Researcher: The target is ribonuclease Z from Enterobacteriaceae, possibly a single domain of it: MPRGADILVHEAVHVPSVAKLADSIGNGKTLAEAIASHHTTIEDVGKIAREAHVKKLVLSHLVPATVTDDVWQQEAMKNYQGPVIVGHDNMTINVP

The starting binder is a nanobody, numbered sequentially rather than by an antibody scheme: QVQLVESGGGVVQTGDSLMLSCTVSGHTSSINEMGWFRQTPRKQREFVAAIGSDDDITIYGNSVKGRFTVSRDNAKNMVYLRMNSLKPEDTAVYFCAVTLGRVYTVDDPEDYDYWGQGTQVTVSS

Predicted structure:
Amino acid sequence: MPRGADILVHEAVHVPSVAKLADSIGNGKTLAEAIASHHTTIEDVGKIAREAHVKKLVLSHLVPATVTDDVWQQEAMKNYQGPVIVGHDNMTINVP
Amino acid sequence: QVQLVESGGGVVQTGDSLMLSCTVSGHTSSINEMGWFRQTPRKQREFVAAIGSDDDITIYGNSVKGRFTVSRDNAKNMVYLRMNSLKPEDTAVYFCAVTLGRVYTVDDPEDYDYWGQGTQVTVSS
């Protein structure tokens, strides 16, 4: 948990988009399952934030890169009602 | 309903430091994030730094990491950008901006609801 459980900074995967990218590859379903098993789904990240009662959710390191920011925002909101920041790999996030 | 005014811009030399200030007024209780962007002619606005209105989370673009520091003083309704080790490529108009959104992408200018007029920073070789 982030410091004091007030702020959650977490990676996420968007499974439908991984599956779509993997469909163009001859072993796509197996690849999609492998990627999902190494990451937390955006749905689960939202549930974790909600159940932990965090004051803010910060999304960093988001897979795959083809997912638009609007989709990340919409998916996070499904399970978490607090503030959500969508971030990208080209920035540095400092949590005190 | 929120007004922003930047100050502190100017002409400096490579290696100098400069501090920008942004005065925030109006309906400030709804602000969730306060950010700094910069723009050169012919380019999109580039994210520089941001700070949460009620927490100490700071976020920096990689081009300014380690050189710039964003801070706030809510009692004075001020946001600051301290810029150290300035380079010619830091030359730009610097804007402060705020978002009232609960959910936002921190480096997307379209997610910021109110903007200042900008202040010019020019860094000479």

Where does it sit?

Modeller: All the structures and outcomes here come from prediction, not from laboratory measurement. The binder's CDR3 pairs its backbone with the target strand V84 to V86, beside a helix bearing D69, D70, Q73 and M77. CDR2 and the adjoining framework follow the target from N90 to P96, and binder D55 forms a salt bridge with target K56.

Researcher: Each round swaps binder residues in the parent, the best design so far. What about G52→S in CDR2, with T105→S and D108→R in CDR3?

Modeller: The modelled interface improves, making this the parent. D108 sat near the like-charged target D69, whereas arginine forms a salt bridge with target D70. S105 keeps the hydrogen bond to target Q73 and adds one to D69. S52 hydrogen-bonds to target K56, which also gains a salt bridge from binder D54. Better charge matching plausibly helps, though no swap is isolated.

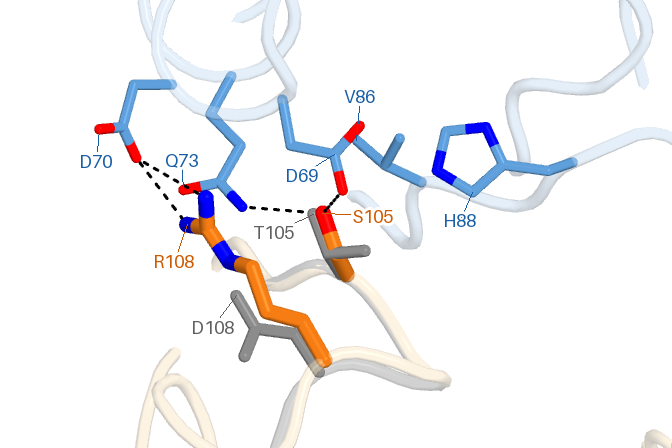
T105→S and D108→R near target D69, D70 and Q73, with old side chains gray, new ones orange and target residues blue. Here and below, any dashes link polar atoms that lie close in one sampled model; the text goes by what most predictions agree on, which may be fewer bonds.

Researcher: E33→W in CDR1, with V103→R in CDR3?

Modeller: That is a poorer predicted binder, so the parent stays. W33 gains contact with target I85, but R103 leaves the patch valine covered, target Q73, M77 and V84. Binder R102 and Y104 also lose their backbone pairing with V84. A long, charged side chain may fit badly there.

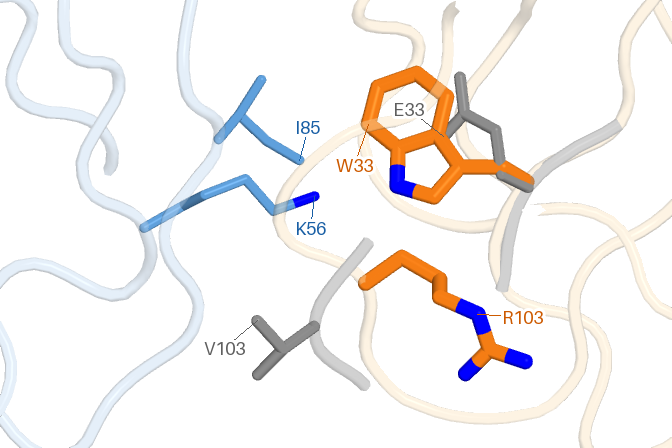
V103→R and E33→W with target K56 and I85, the old binder laid onto the new pose.

Researcher: D56→Y and I57→L in CDR2, plus R108→H?

Modeller: The combination is predicted to impair binding and is dropped. L57 extends from target I7 to I93, V95 and P96, but Y56 only grazes P96. H108 trades the salt bridge with target D70 for a hydrogen bond to D69, which may outweigh the extra packing.

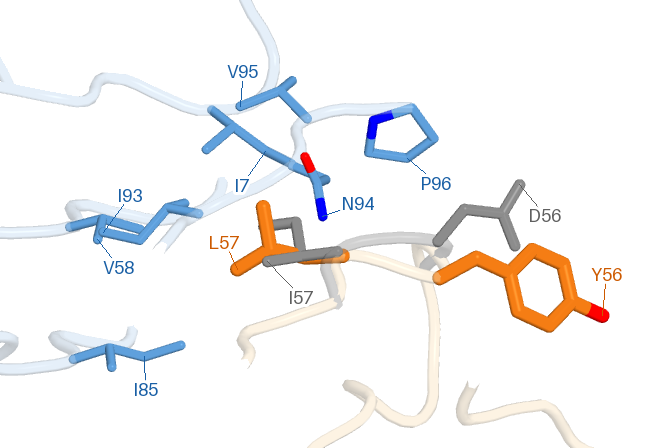
I57→L and D56→Y near target I7, I93, V95 and P96.

Researcher: D55→G and S105→A?

Modeller: The modelled interface deteriorates sharply, with no reliable placement of the binder. The swaps remove the carboxylate that paired with target K56 and the hydroxyl that bonded to target D69 and Q73. Either loss could be responsible, and the parent stands.

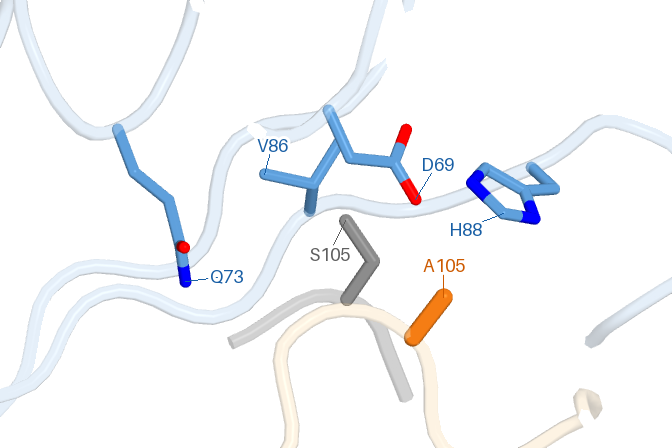
S105→A beside target D69, Q73, V86 and H88.

Researcher: D56→E, I59→P and V106→L?

Modeller: This is a far poorer predicted binder, again without a trustworthy pose, and it is discarded. In the parent, I59 rests against target M91 and I93, and V106 against I85 and M91. Proline could distort the binder's strand pairing, and leucine could crowd its spot, but no new contacts are available to check.

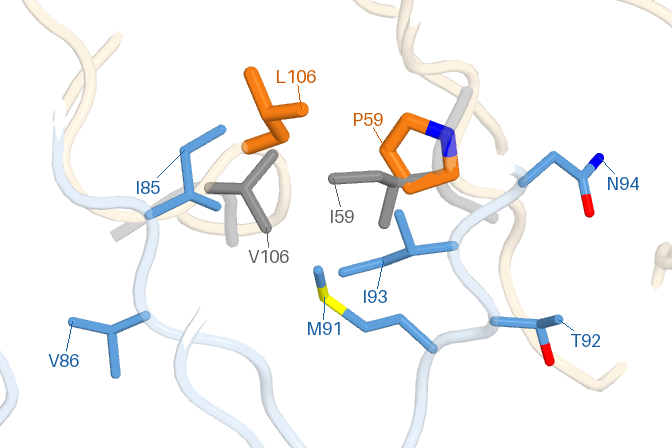
I59→P and V106→L by target I85, M91 and I93.

Researcher: D55→N, I59→V and CDR3's R102→Y?

Modeller: They are predicted to impair binding severely, so none is kept. V59 retains isoleucine's contacts, but neutral N55 cannot form the salt bridge with target K56. Y102 loses arginine's hydrogen bonds to the backbone of target Q81 and G82, and binder V106 unpairs from target V86. The polar losses are the likelier cause.

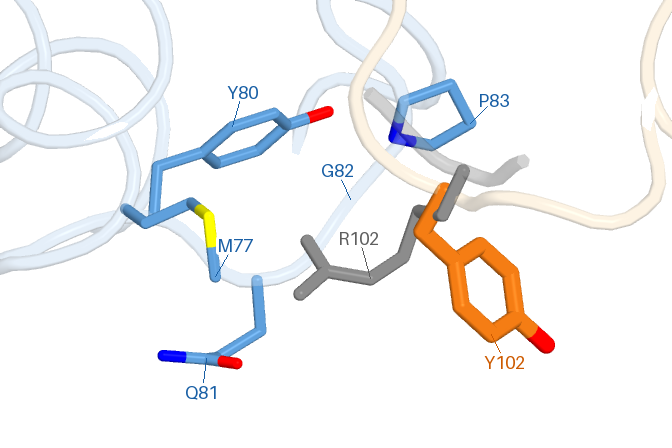
R102→Y near target Q81, G82 and P83.

Researcher: E33→I and V103→N?

Modeller: Predicted binding is about unchanged, and the parent remains. I33 gives up a marginal contact with target I85. N103 still meets target M77 and hydrogen-bonds to the backbone of V84, suggesting that a compact polar residue can serve here.

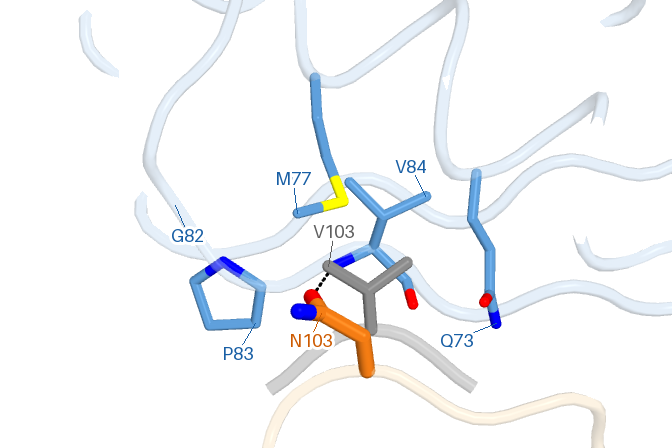
V103→N among target Q73, M77 and V84.

Researcher: D55→T, I59→Q and R102→E?

Modeller: The result is a much poorer predicted binder that cannot be placed with confidence, so it goes no further. Threonine removes the charge facing target K56, and glutamine puts a polar group by target M91 and I93. Glutamate cannot donate arginine's hydrogen bonds to the target's Q81 and G82 backbone. Any of these might contribute.

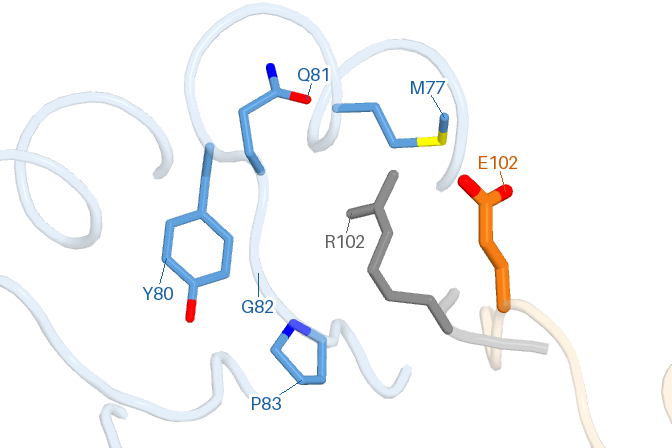
R102→E near target Q81, G82 and P83, the variant laid onto the earlier design's pose.

Researcher: I57→L again, now with E110→R in CDR3?

Modeller: The pair is predicted to improve binding and is carried forward. L57 keeps target I7 and adds V95 and P96. E110 had no lasting contact, while R110 joins binder R108 in pairing with target D70. Both look useful, and leucine's return suggests that the other swaps caused round three's decline.

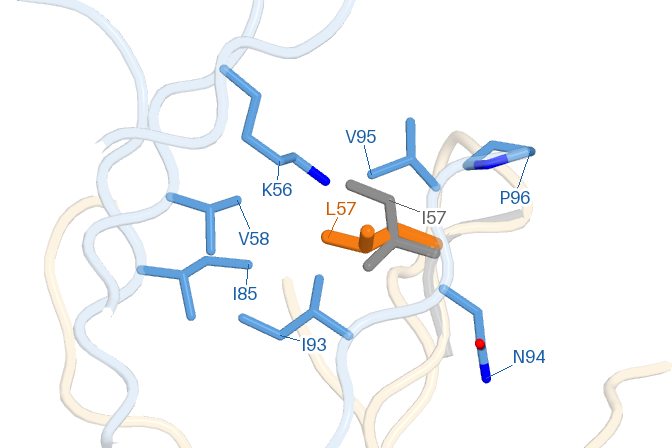
I57→L beside target I93, V95 and P96.

Researcher: D55→W and V103→W?

Modeller: Here the modelled interface deteriorates greatly, leaving the parent in place. W55 lies against target D6 instead of pairing with K56, and binder S52 loses K56 too. W103 meets the same target residues as valine, but binder V106 loses target I85, perhaps because the bulk shifts the loop.

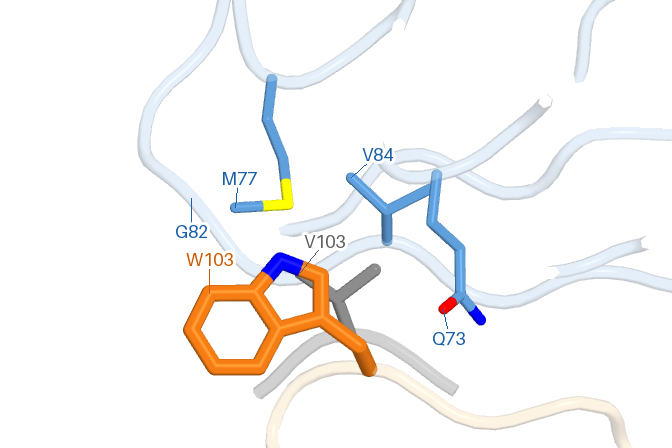
V103→W against target Q73, M77 and V84.

Researcher: E33→D and M34→L, both in CDR1?

Modeller: This is a better predicted binder and becomes the parent. The contacts hardly explain why. Glutamate brushed target I85, aspartate brushes I85 and K56, and neither residue at binder position 34 holds a target contact.

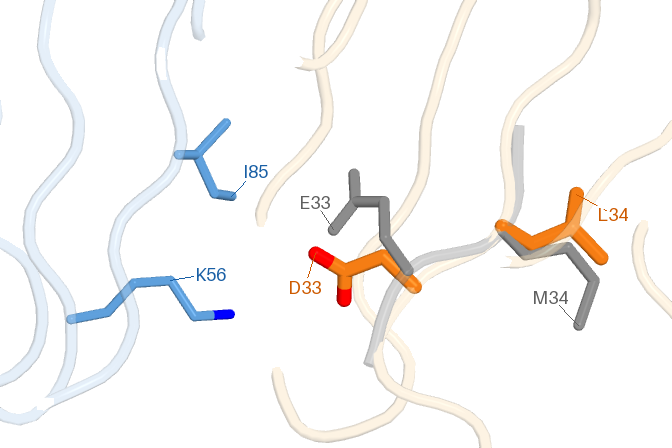
E33→D and M34→L with target K56 and I85.

Researcher: D33→E, T58→V in CDR2 and Y104→V in CDR3?

Modeller: The modelled interface deteriorates, and the swaps are dropped. Binder positions 33 and 58 keep their contacts. V104 turns from target I85 toward D69 and Q73 and loses its backbone pairing with V84, while binder R102 lets go of target Q81 and G82. The aromatic ring may help keep CDR3 aligned.

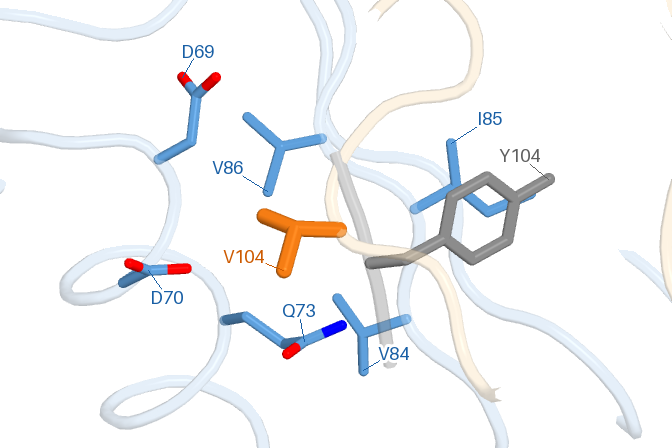
Y104→V near target D69, Q73 and V84 to V86.

Researcher: D56→N and S105→R?

Modeller: Together they are predicted to impair binding heavily, so the parent holds. N56 still touches target P96. R105 gains a salt bridge with target D69 and a hydrogen bond to H88, but serine's bond to Q73 goes, as does binder V106's pairing with target V86. Even a complementary charge may be too large here.

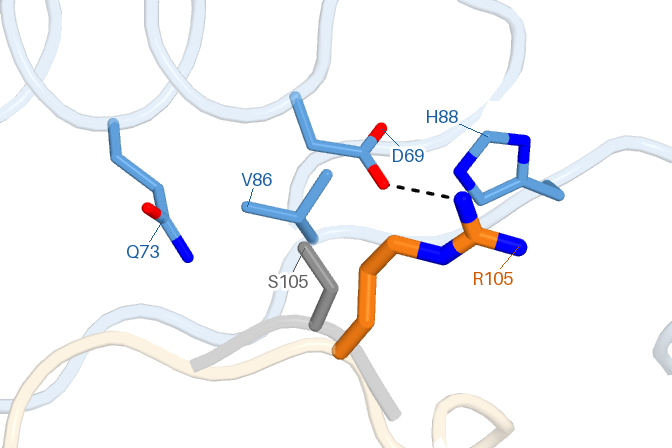
S105→R among target D69, Q73, V86 and H88.

Researcher: Y104→I and V106→A?

Modeller: A far poorer predicted binder results, and it is set aside. Like valine, I104 leaves target V84 and I85 for D69 and Q73. A106 loses target I85, M91 and the V86 pairing, probably being too small to anchor the loop.

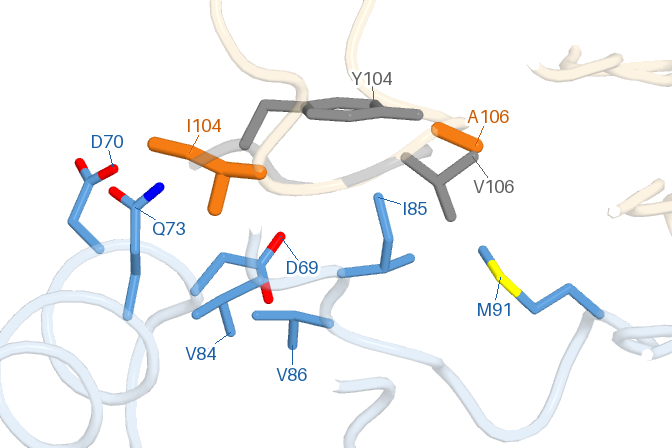
Y104→I and V106→A along target V84 to V86, with M91.

Researcher: L34→M and V103→H?

Modeller: The modelled interface deteriorates markedly, so neither stays. Position 34 still makes no steady contact. H103 bonds to the backbone of target V84, as asparagine did, but loses Q73. Binder S105 also loses Q73, and binder R102 loses target G82. The ring may displace its neighbours, although the reversion could contribute.

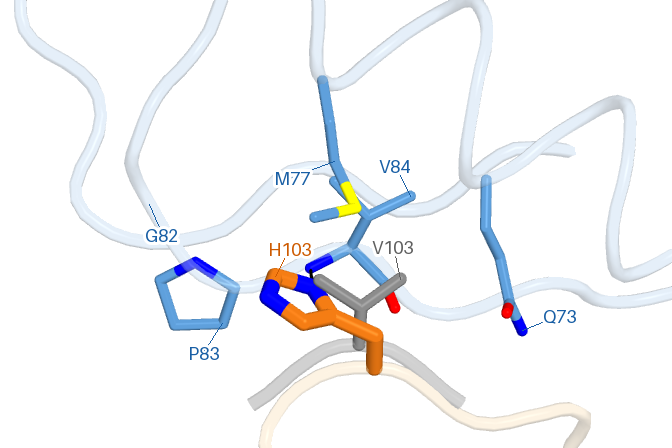
V103→H near target Q73, M77, P83 and V84.

Researcher: R102→K and V106→I?

Modeller: These conservative swaps are predicted to impair binding and are not kept. I106 preserves valine's contacts. K102 keeps target P83 and V84 but loses the hydrogen bonds to the Q81 and G82 backbone, which suggests that arginine's guanidinium group matters beyond its charge.

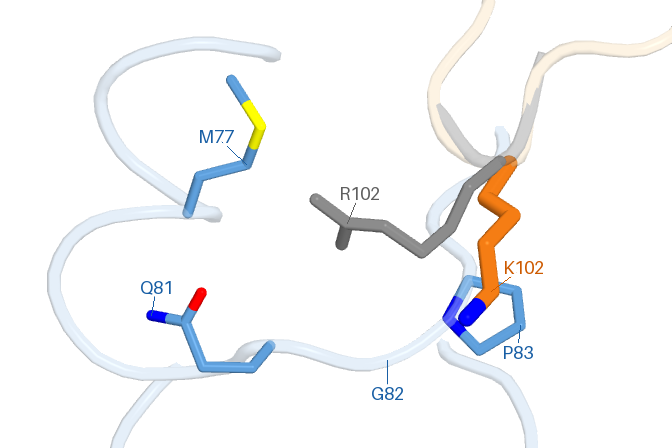
R102→K beside target Q81, G82 and P83.

Researcher: D56→I, with D111→Q in CDR3?

Modeller: That gives a much poorer predicted binder, and the parent continues. Q111 loses aspartate's hydrogen bond to target Q73. I56 still meets target P96, but binder S52 and D55 release target K56, and binder L57 leaves target I7. Both loops seem loosened.

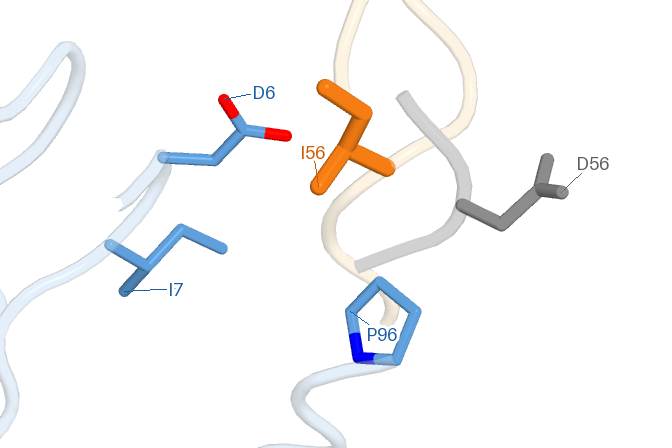
D56→I near target D6, I7 and P96.

Researcher: L57→F and Y104→F?

Modeller: The modelled interface deteriorates, so both are dropped. F104 keeps tyrosine's contacts, and F57 spreads further, onto target V58, I85, I93 and P96. However, binder D54 loses its salt bridge with target K56. The larger ring may nudge CDR2, though the missing tyrosine hydroxyl could also matter.

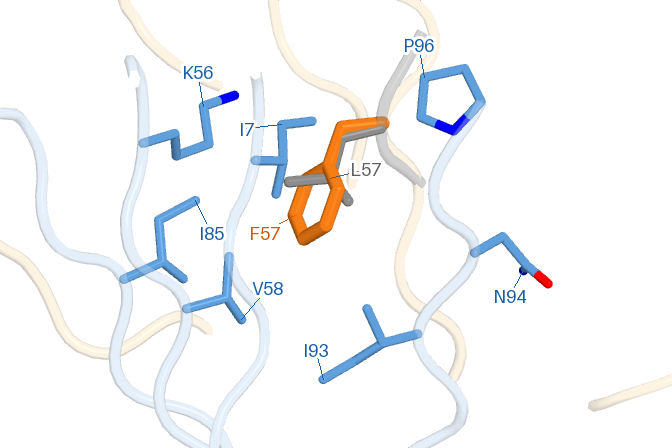
L57→F among target I7, K56, V58, I85 and I93.

Researcher: D56→F, T58→N and R110→N?

Modeller: Predicted binding stays about level, and the parent is retained. F56 still touches target P96. N58 keeps the backbone pairing with target N94 and adds a hydrogen bond to it. N110 gives up the salt bridge with target D70, and binder S52 loses target K56, so those contacts are either dispensable or compensated here.

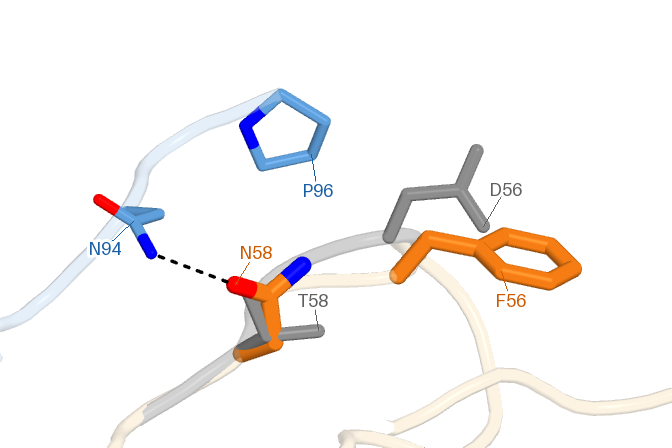
T58→N and D56→F beside target N94 and P96.

Researcher: Which design comes out best overall?

Modeller: The one from round eleven, a far better predicted binder than the start, with a confidently modelled interface. It carries E33→D, M34→L, G52→S, I57→L, T105→S, D108→R and E110→R: QVQLVESGGGVVQTGDSLMLSCTVSGHTSSINDLGWFRQTPRKQREFVAAISSDDDLTIYGNSVKGRFTVSRDNAKNMVYLRMNSLKPEDTAVYFCAVTLGRVYSVDRPRDYDYWGQGTQVTVSS

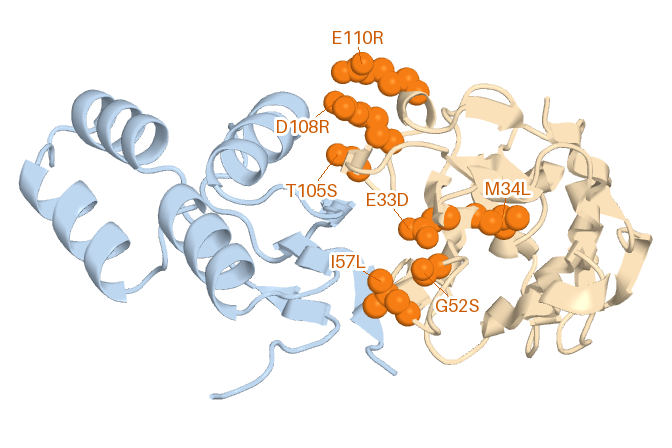
The whole final complex, target pale blue and binder pale orange, with side chains that differ from the start as orange spheres.

Researcher: What does this target want from a binder?

Modeller: The predictions favor backbone pairing on both sides of the site: binder R102, Y104 and V106 with target V84 and V86, and binder T58, Y60 and N62 with target N94, T92 and N90. Binder L57, I59 and V106 supply medium-sized hydrophobic side chains for the surface formed by target I7, I85, M91, I93 and V95.

Around that core, they favor binder aspartates at 54 and 55 for target K56, and arginine at 108, perhaps also 110, for target D70. CDR3 fares best with arginine at 102, a compact residue at 103, tyrosine at 104, serine at 105 and aspartate at 111.

They disfavor losing the charge at binder position 55, adding bulk at 103 or 105, shrinking 106, and gaining contacts at the cost of strand pairing. Since every round combines swaps, each single-position preference remains an inference.